User: What surface of the CRISPR-associated protein Cas5c from Streptococcus does this minibinder cover?

Target: MYRSRDFYVRVSGQRALFTNPATKGGSERSSYSVPTRQALNGIVDAIYYKPTFTNIVTEVKVINQIQTELQGVRALLHDSSADLSYVSYLSDVVYLIKCNFVWNEDRKDLNSDSLPAKHEAIMERSIRKGGRRDVFLGTRECLGLVDDISQEEYETTVSYYNGVNIDLGIMFH

Starting binder: SERTIRRFPNAVVTQEDLGDGIVRLTLRGSEDNVSITIVMVVSRRDAERVAEEMYRDYLELVEIYVLPERRR

Modelled complex:
Amino acid sequence: MYRSRDFYVRVSGQRALFTNPATKGGSERSSYSVPTRQALNGIVDAIYYKPTFTNIVTEVKVINQIQTELQGVRALLHDSSADLSYVSYLSDVVYLIKCNFVWNEDRKDLNSDSLPAKHEAIMERSIRKGGRRDVFLGTRECLGLVDDISQEEYETTVSYYNGVNIDLGIMFH
Amino acid sequence: SERTIRRFPNAVVTQEDLGDGIVRLTLRGSEDNVSITIVMVVSRRDAERVAEEMYRDYLELVEIYVLPERRR
Repeated sequence: MYRSRDFYVRVSGQRALFTNPATKGGSERSSYSVPTRQALNGIVDAIYYKPTFTNIVTEVKVINQIQTELQGVRALLHDSSADLSYVSYLSDVVYLIKCNFVWNEDRKDLNSDSLPAKHEAIMERSIRKGGRRDVFLGTRECLGLVDDISQEEYETTVSYYNGVNIDLGIMFH
Repeated sequence: SERTIRRFPNAVVTQEDLGDGIVRLTLRGSEDNVSITIVMVVSRRDAERVAEEMYRDYLELVEIYVLPERRR
């Protein structure tokens, strides 16, 4: 069973919002303290994705201290009045992500495009260019900056003030 | 030198002295195939309280990364 080589990326941003269902229905929206699995998959897919393969995030490092910032947001109602709501963003986030990809077994009709060297090269170039699409950190107002990092940088980067390392494991179906 | 200051279900907190009354706490825990490490640098006086808070944070990470996979 094919699995690509590992890729290592740093993703940073001024703000992030990883939706927390526990705050649904209130006038204040807040974030989980870390990216969800869905958010991590979305980040890597924005860097490079085709239906031929599935990106797998295997590890994430949360580098900066987890801090939040409350923002007031005004919305106009259809009657021309305004309503004030609040969003509690994560601030000044930096994540290191370890990932690879495997062929999409649900799209065997695409087997002619299951070309390891092609997609590994495009992934590498896409990371160096900062992603093929805009990278978002949980929501479209939270833009992420993508940087290429080496395996050595990934492995040696630690947070001496605050840090979270999550090894998600590898799942097969 | 690191020493264990608290043991929790599926997680352990160690302490390393950094000098000047400052310590590094490290929580290491695992659940299913997920391994979680949390690092905090705090005053030694706060170490026990922060260790308890780190375990609460660990449980939240289990809710984010482990429990949804069990419910599939």

Reply: It covers a strand edge and a neighboring patch. In the binder's fourth strand, S35, T37, V39 and V41 form backbone hydrogen bonds with target D167, N165, G163 and Y161, respectively. On the binder's helix, L61, I64 and Y65 lie against the target's Y32 to R37 stretch, and E69 forms a salt bridge with target R37. All structures and outcomes here come from computation, with nothing measured in an experiment.

User: What does M40H do in the binder's pairing strand?

Reply: Predicted binding is stronger, making this design the current lead. Methionine only rests against target N162, whereas histidine hydrogen-bonds to it. A polar partner probably suits that exposed amide better.

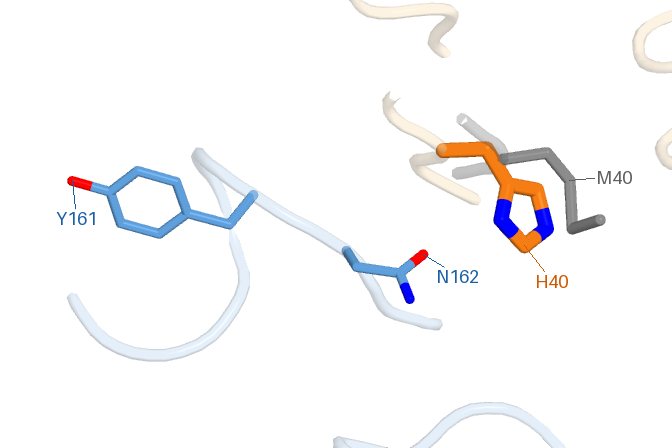
M40H near target Y161 and N162, with the old side chain gray, the new one orange and target residues blue. These views use one predicted model apiece and draw its polar contacts as dashes; a bond that most other predictions lack is treated as absent in the text.

User: What about R72E, at the binder's tail?

Reply: Computed binding goes down sharply, so R72 stays. The arginine has no consistent target contact, yet with glutamate the binder cannot be placed reliably. The charge reversal may matter, but the contacts don't explain the loss.

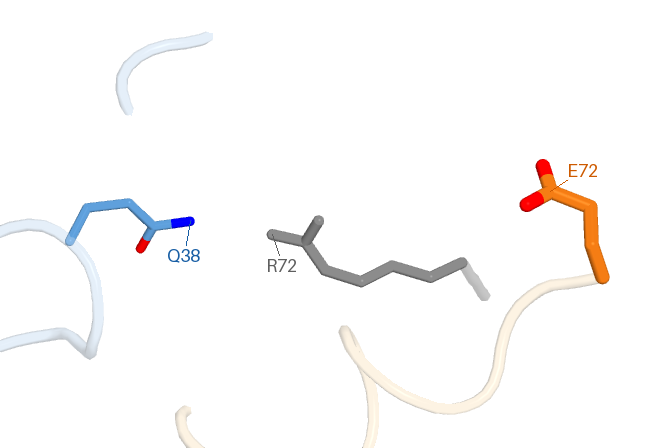
R72E overlaid on the earlier pose, near target Q38.

User: How does N33D+V39T fare?

Reply: The modelled interaction gets stronger, and both mutations join the current lead. In a binder loop, N33 hydrogen-bonds to the backbone of target L168, while D33 only grazes D167 to G169. On the strand, T39 keeps valine's backbone bond to target G163 and has a similar shape, with a hydroxyl added. Neither mutation can be credited alone.

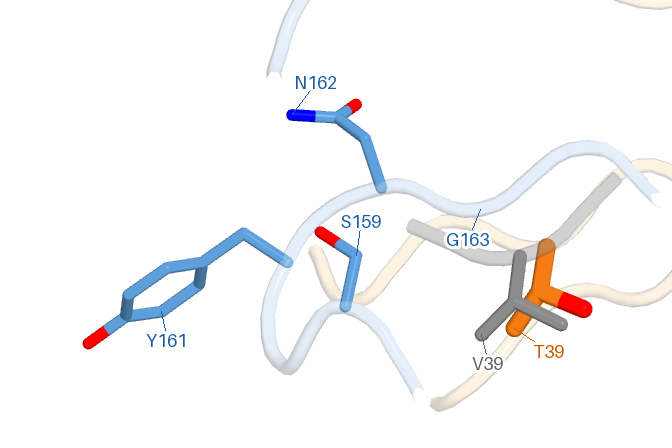
V39T beside target S159, Y161, N162 and G163.

User: And I38V, next door on the strand?

Reply: It is computed to be strongly unfavorable and is dropped. Isoleucine sits against target V164, while valine has no lasting contact. Binder V41 also loses its backbone bond and packing with target Y161, suggesting that the strand pairing is disturbed.

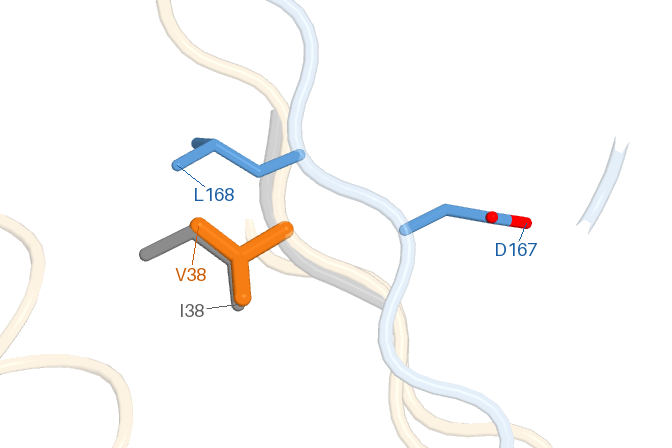
I38V near target D167 and L168, with the old binder overlaid on the new pose.

User: What happens with D33A?

Reply: Predicted binding is essentially unchanged, and the current lead keeps D33. Alanine skims target D167 to G169 just as aspartate does, so the carboxylate seems dispensable. Binder T39 gains a hydrogen bond to the backbone of target G163, and binder V41 meets target Y160, without a net benefit.

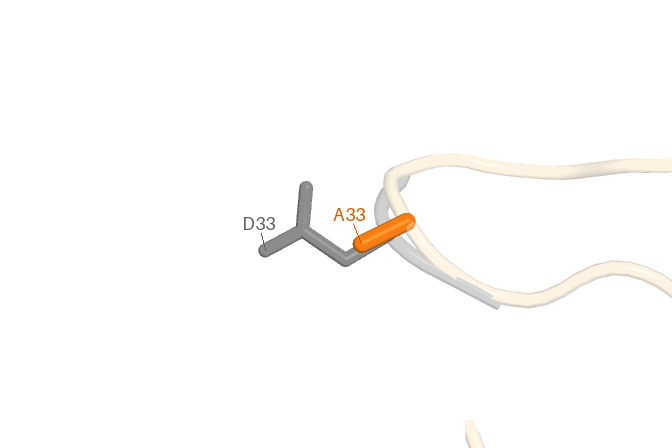
D33A, with no target residue close enough to be drawn.

User: What does I38L give?

Reply: Computed binding falls steeply, so I38 remains. Leucine still touches target V164, but binder I36 loses its packing with target I166, as does binder V41 with target Y161. Its different branching may unsettle the strand on either side.

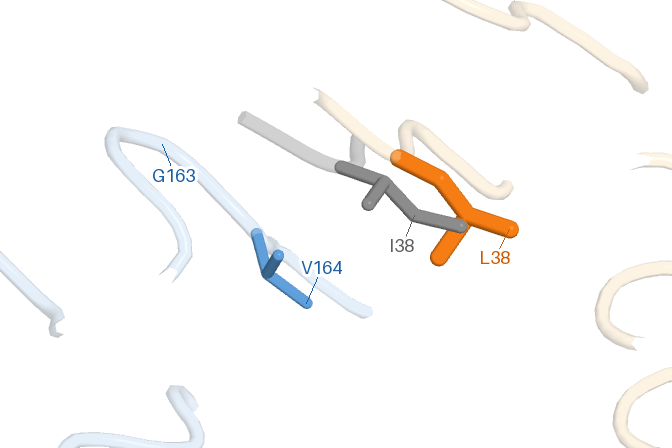
I38L beside target G163 and V164.

User: How about L61I in the binder's helix?

Reply: This mutation is predicted to weaken binding and is not kept. Isoleucine retains leucine's contact with target V34 and adds target I166. Other contacts appear too, including a hydrogen bond from binder E60 to target S33, but binder I36 parts from target I166 and binder Y65 stops packing against target P35. Branching near the backbone, less comfortable in a helix, may disturb the fit.

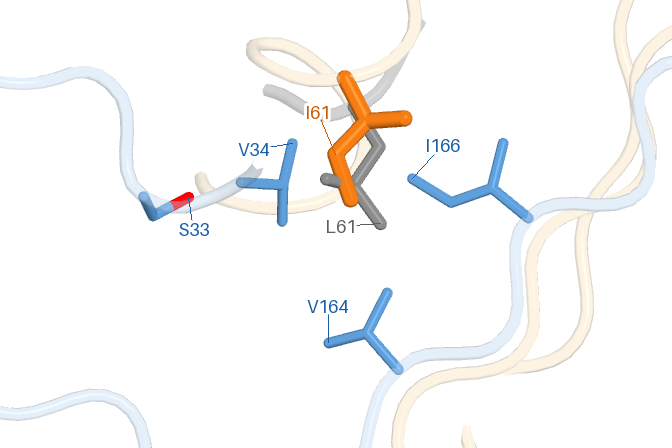
L61I among target S33, V34, V164 and I166.

User: What comes of T37V+V41H, both on the pairing strand?

Reply: The modelled interaction gets much weaker, and the current lead stands. The binder shifts along the target: the backbone partner of position 37 changes from target N165 to G169, and H41 bonds to target N165 where V41 pairs with Y161. Binder I36, T39 and H40 lose their contacts with target I166, G163 and N162. The strand appears to slip out of register, though either mutation could be responsible.

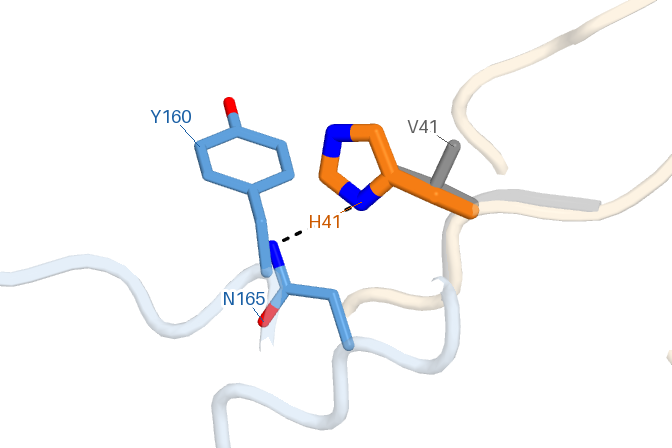
V41H near target Y160 and N165, with the old binder overlaid on the new pose.

User: And V34T+E69I in the binder?

Reply: Predicted binding is weaker, so neither is carried forward. T34, like valine, only brushes target R37 and I166 to L168. I69 still lies against target R37 but cannot form glutamate's salt bridge. That loss or the added polarity at position 34 could contribute, and this design cannot separate them.

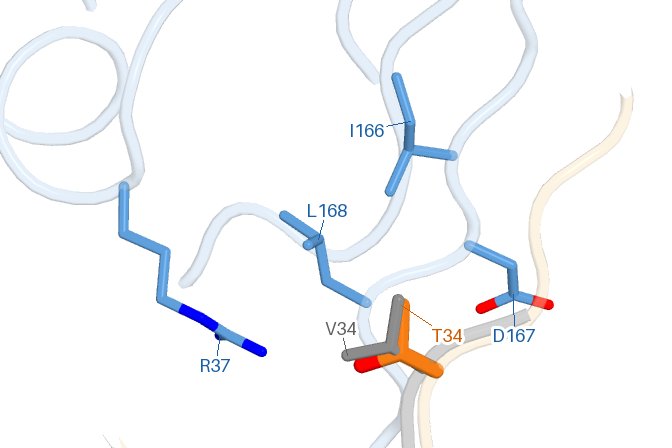
V34T near target R37, I166, D167 and L168.

User: What does the binder's V34L do?

Reply: It is computed to be very unfavorable, and V34 stays. Leucine turns valine's glancing contact with target L168 into firmer packing, but binder I36 loses target I166 and binder Y65 loses its packing with target P35. L61I gives up the same contacts, which hints that this hydrophobic cluster is sensitive to shape.

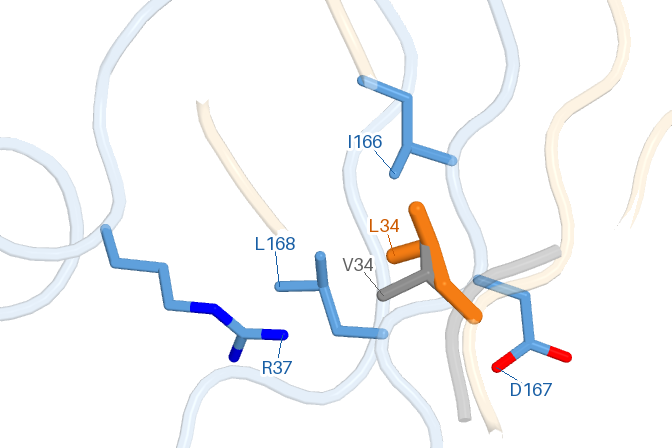
V34L near target R37, I166, D167 and L168.

User: What about E69K on the helix?

Reply: Computed binding goes down, leaving the current lead in place. The salt bridge with target R37 gives way to two positive charges close together. Repulsion is the likely cost, and a new contact between binder V34 and target L168 does not offset it.

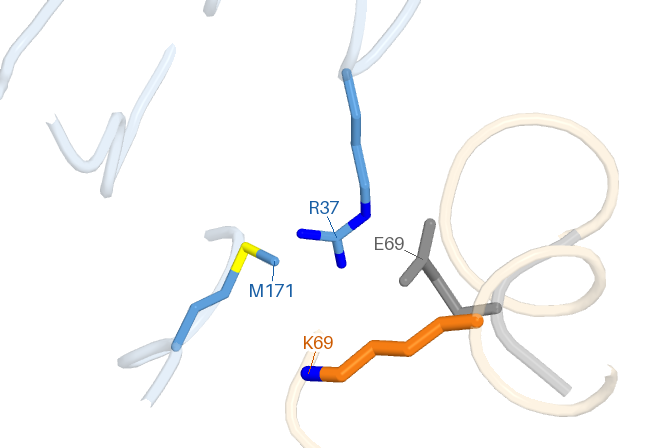
E69K near target R37 and M171.

User: How does I38S+S43P turn out?

Reply: The pair is predicted to strengthen binding and enters the current lead. S38 touches target V164 as isoleucine does, while neither serine nor proline at binder position 43 has a persistent target contact. Binder T39 gains a hydrogen bond to the backbone of target G163, but that also appears with D33A, to no advantage. The contacts don't settle which mutation helps, although position 38 evidently need not be hydrophobic alongside P43.

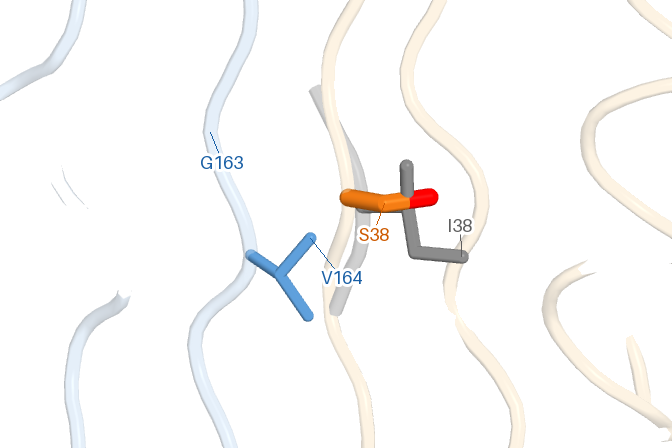
I38S beside target G163 and V164.

User: What is the effect of Y65D+R72Y?

Reply: Predicted binding is far weaker, and both are discarded. Binder Y65 nestles among target V34 to R37, I166 and L168 and hydrogen-bonds to P35 and R37, while binder R72 only grazes target H173. The mutant has no trustworthy binding position. Replacing such a well-connected ring with a small charged group is a plausible cause, but R72E shows that the tail is sensitive too.

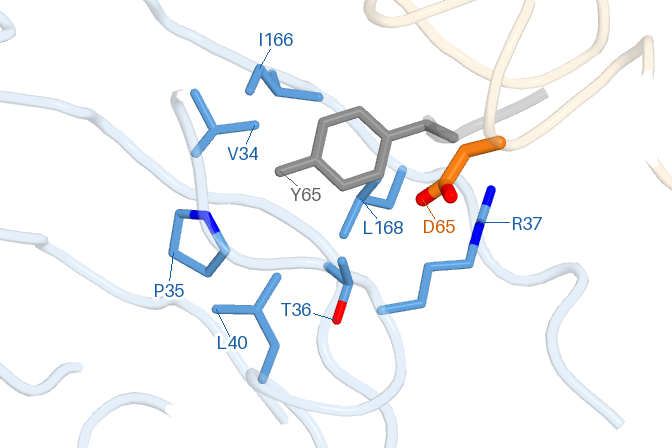
Y65D overlaid on the earlier pose, among target V34 to R37, L40, I166 and L168.

User: And D33M+I36H?

Reply: Computed binding drops greatly, so the current lead is retained. Binder D33 lightly touches target D167 to I170, and binder I36 rests on target I166; after the mutations, the placement is too uncertain to read contacts. A polar ring may suit I166 poorly, but the methionine could also be to blame.

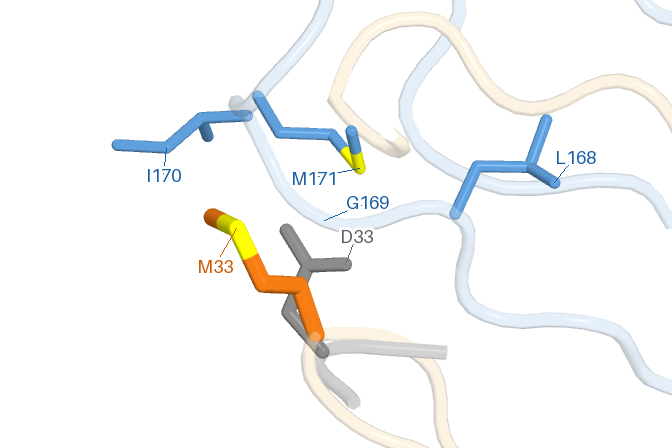
D33M overlaid on the earlier pose, near target L168 to M171.

User: What does E69V do?

Reply: It is computed to be favorable and becomes part of the current lead. Glutamate contacts target R37 and M171, whereas valine gives up the salt bridge and lies against target R37 and H173. The bridge is thus dispensable here, and a compact nonpolar group may fit well between those residues. The similar E69I comes with V34T and on an earlier design, so it is not a clean comparison.

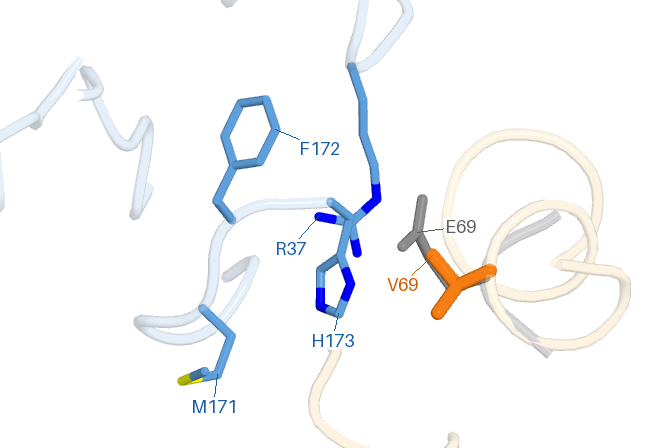
E69V near target R37, M171, F172 and H173.

User: What about D33I in the binder's loop?

Reply: The modelled interaction gets much weaker, and D33 stays. Aspartate only skirts target R37, D167 to G169 and H173, yet with isoleucine no dependable arrangement emerges. Since alanine is tolerated and the design with methionine also fares badly, this loop may dislike bulky hydrophobic residues, though the contacts cannot confirm it.

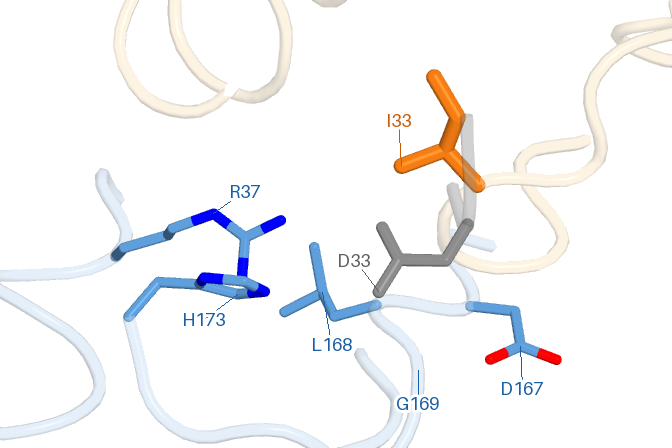
D33I overlaid on the earlier pose, near target R37, D167 to G169 and H173.

User: Which design is best overall?

Reply: The one carrying N33D+I38S+V39T+M40H+S43P+E69V, whose predicted binding is far stronger than the start's, with a confidently modelled interface.

Final binder: SERTIRRFPNAVVTQEDLGDGIVRLTLRGSEDDVSITSTHVVPRRDAERVAEEMYRDYLELVEIYVLPVRRR

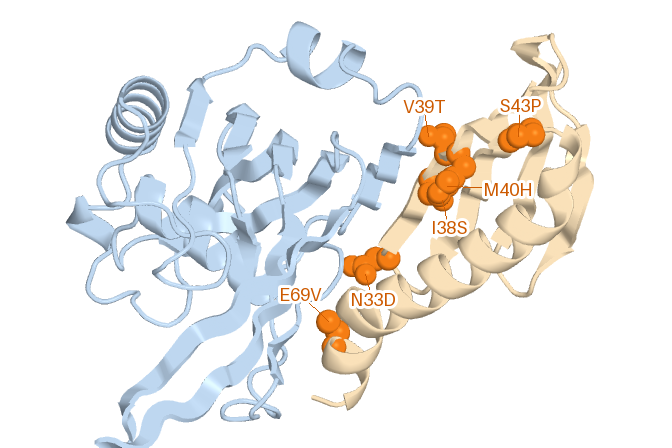
The whole final complex, with the target pale blue, the binder pale orange and side chains that differ from the start as orange spheres.

User: So what does this target want from a binder?

Reply: The predictions favor a strand held in register, with binder S35, T37, T39 and V41 pairing with the backbone of target D167, N165, G163 and Y161. Hydrophobic side chains at binder 36 and 41 cover target I166 and Y161, and threonine at 39 can add a hydrogen bond to G163. Histidine is favored over methionine at binder 40, although its bond to target N162 is not a steady feature of the final design.

On the helix, they favor leucine at 61 against target V34, with I64 covering target Y32 and T36. The aromatic Y65 bridges both parts of the site, and a small nonpolar residue at 69 suits target R37 and H173. Binder R72 also ends up hydrogen-bonded to the backbone of target H173.

The predictions disfavor positive charge at binder 69, glutamate at 72, bulky hydrophobics at 33, leucine at 34 and isoleucine at 61. At 38, valine and leucine fare poorly, while serine is supported only together with P43. Above all, they disfavor gaining a local contact at the expense of the strand pairing or the packing around binder I36 and Y65.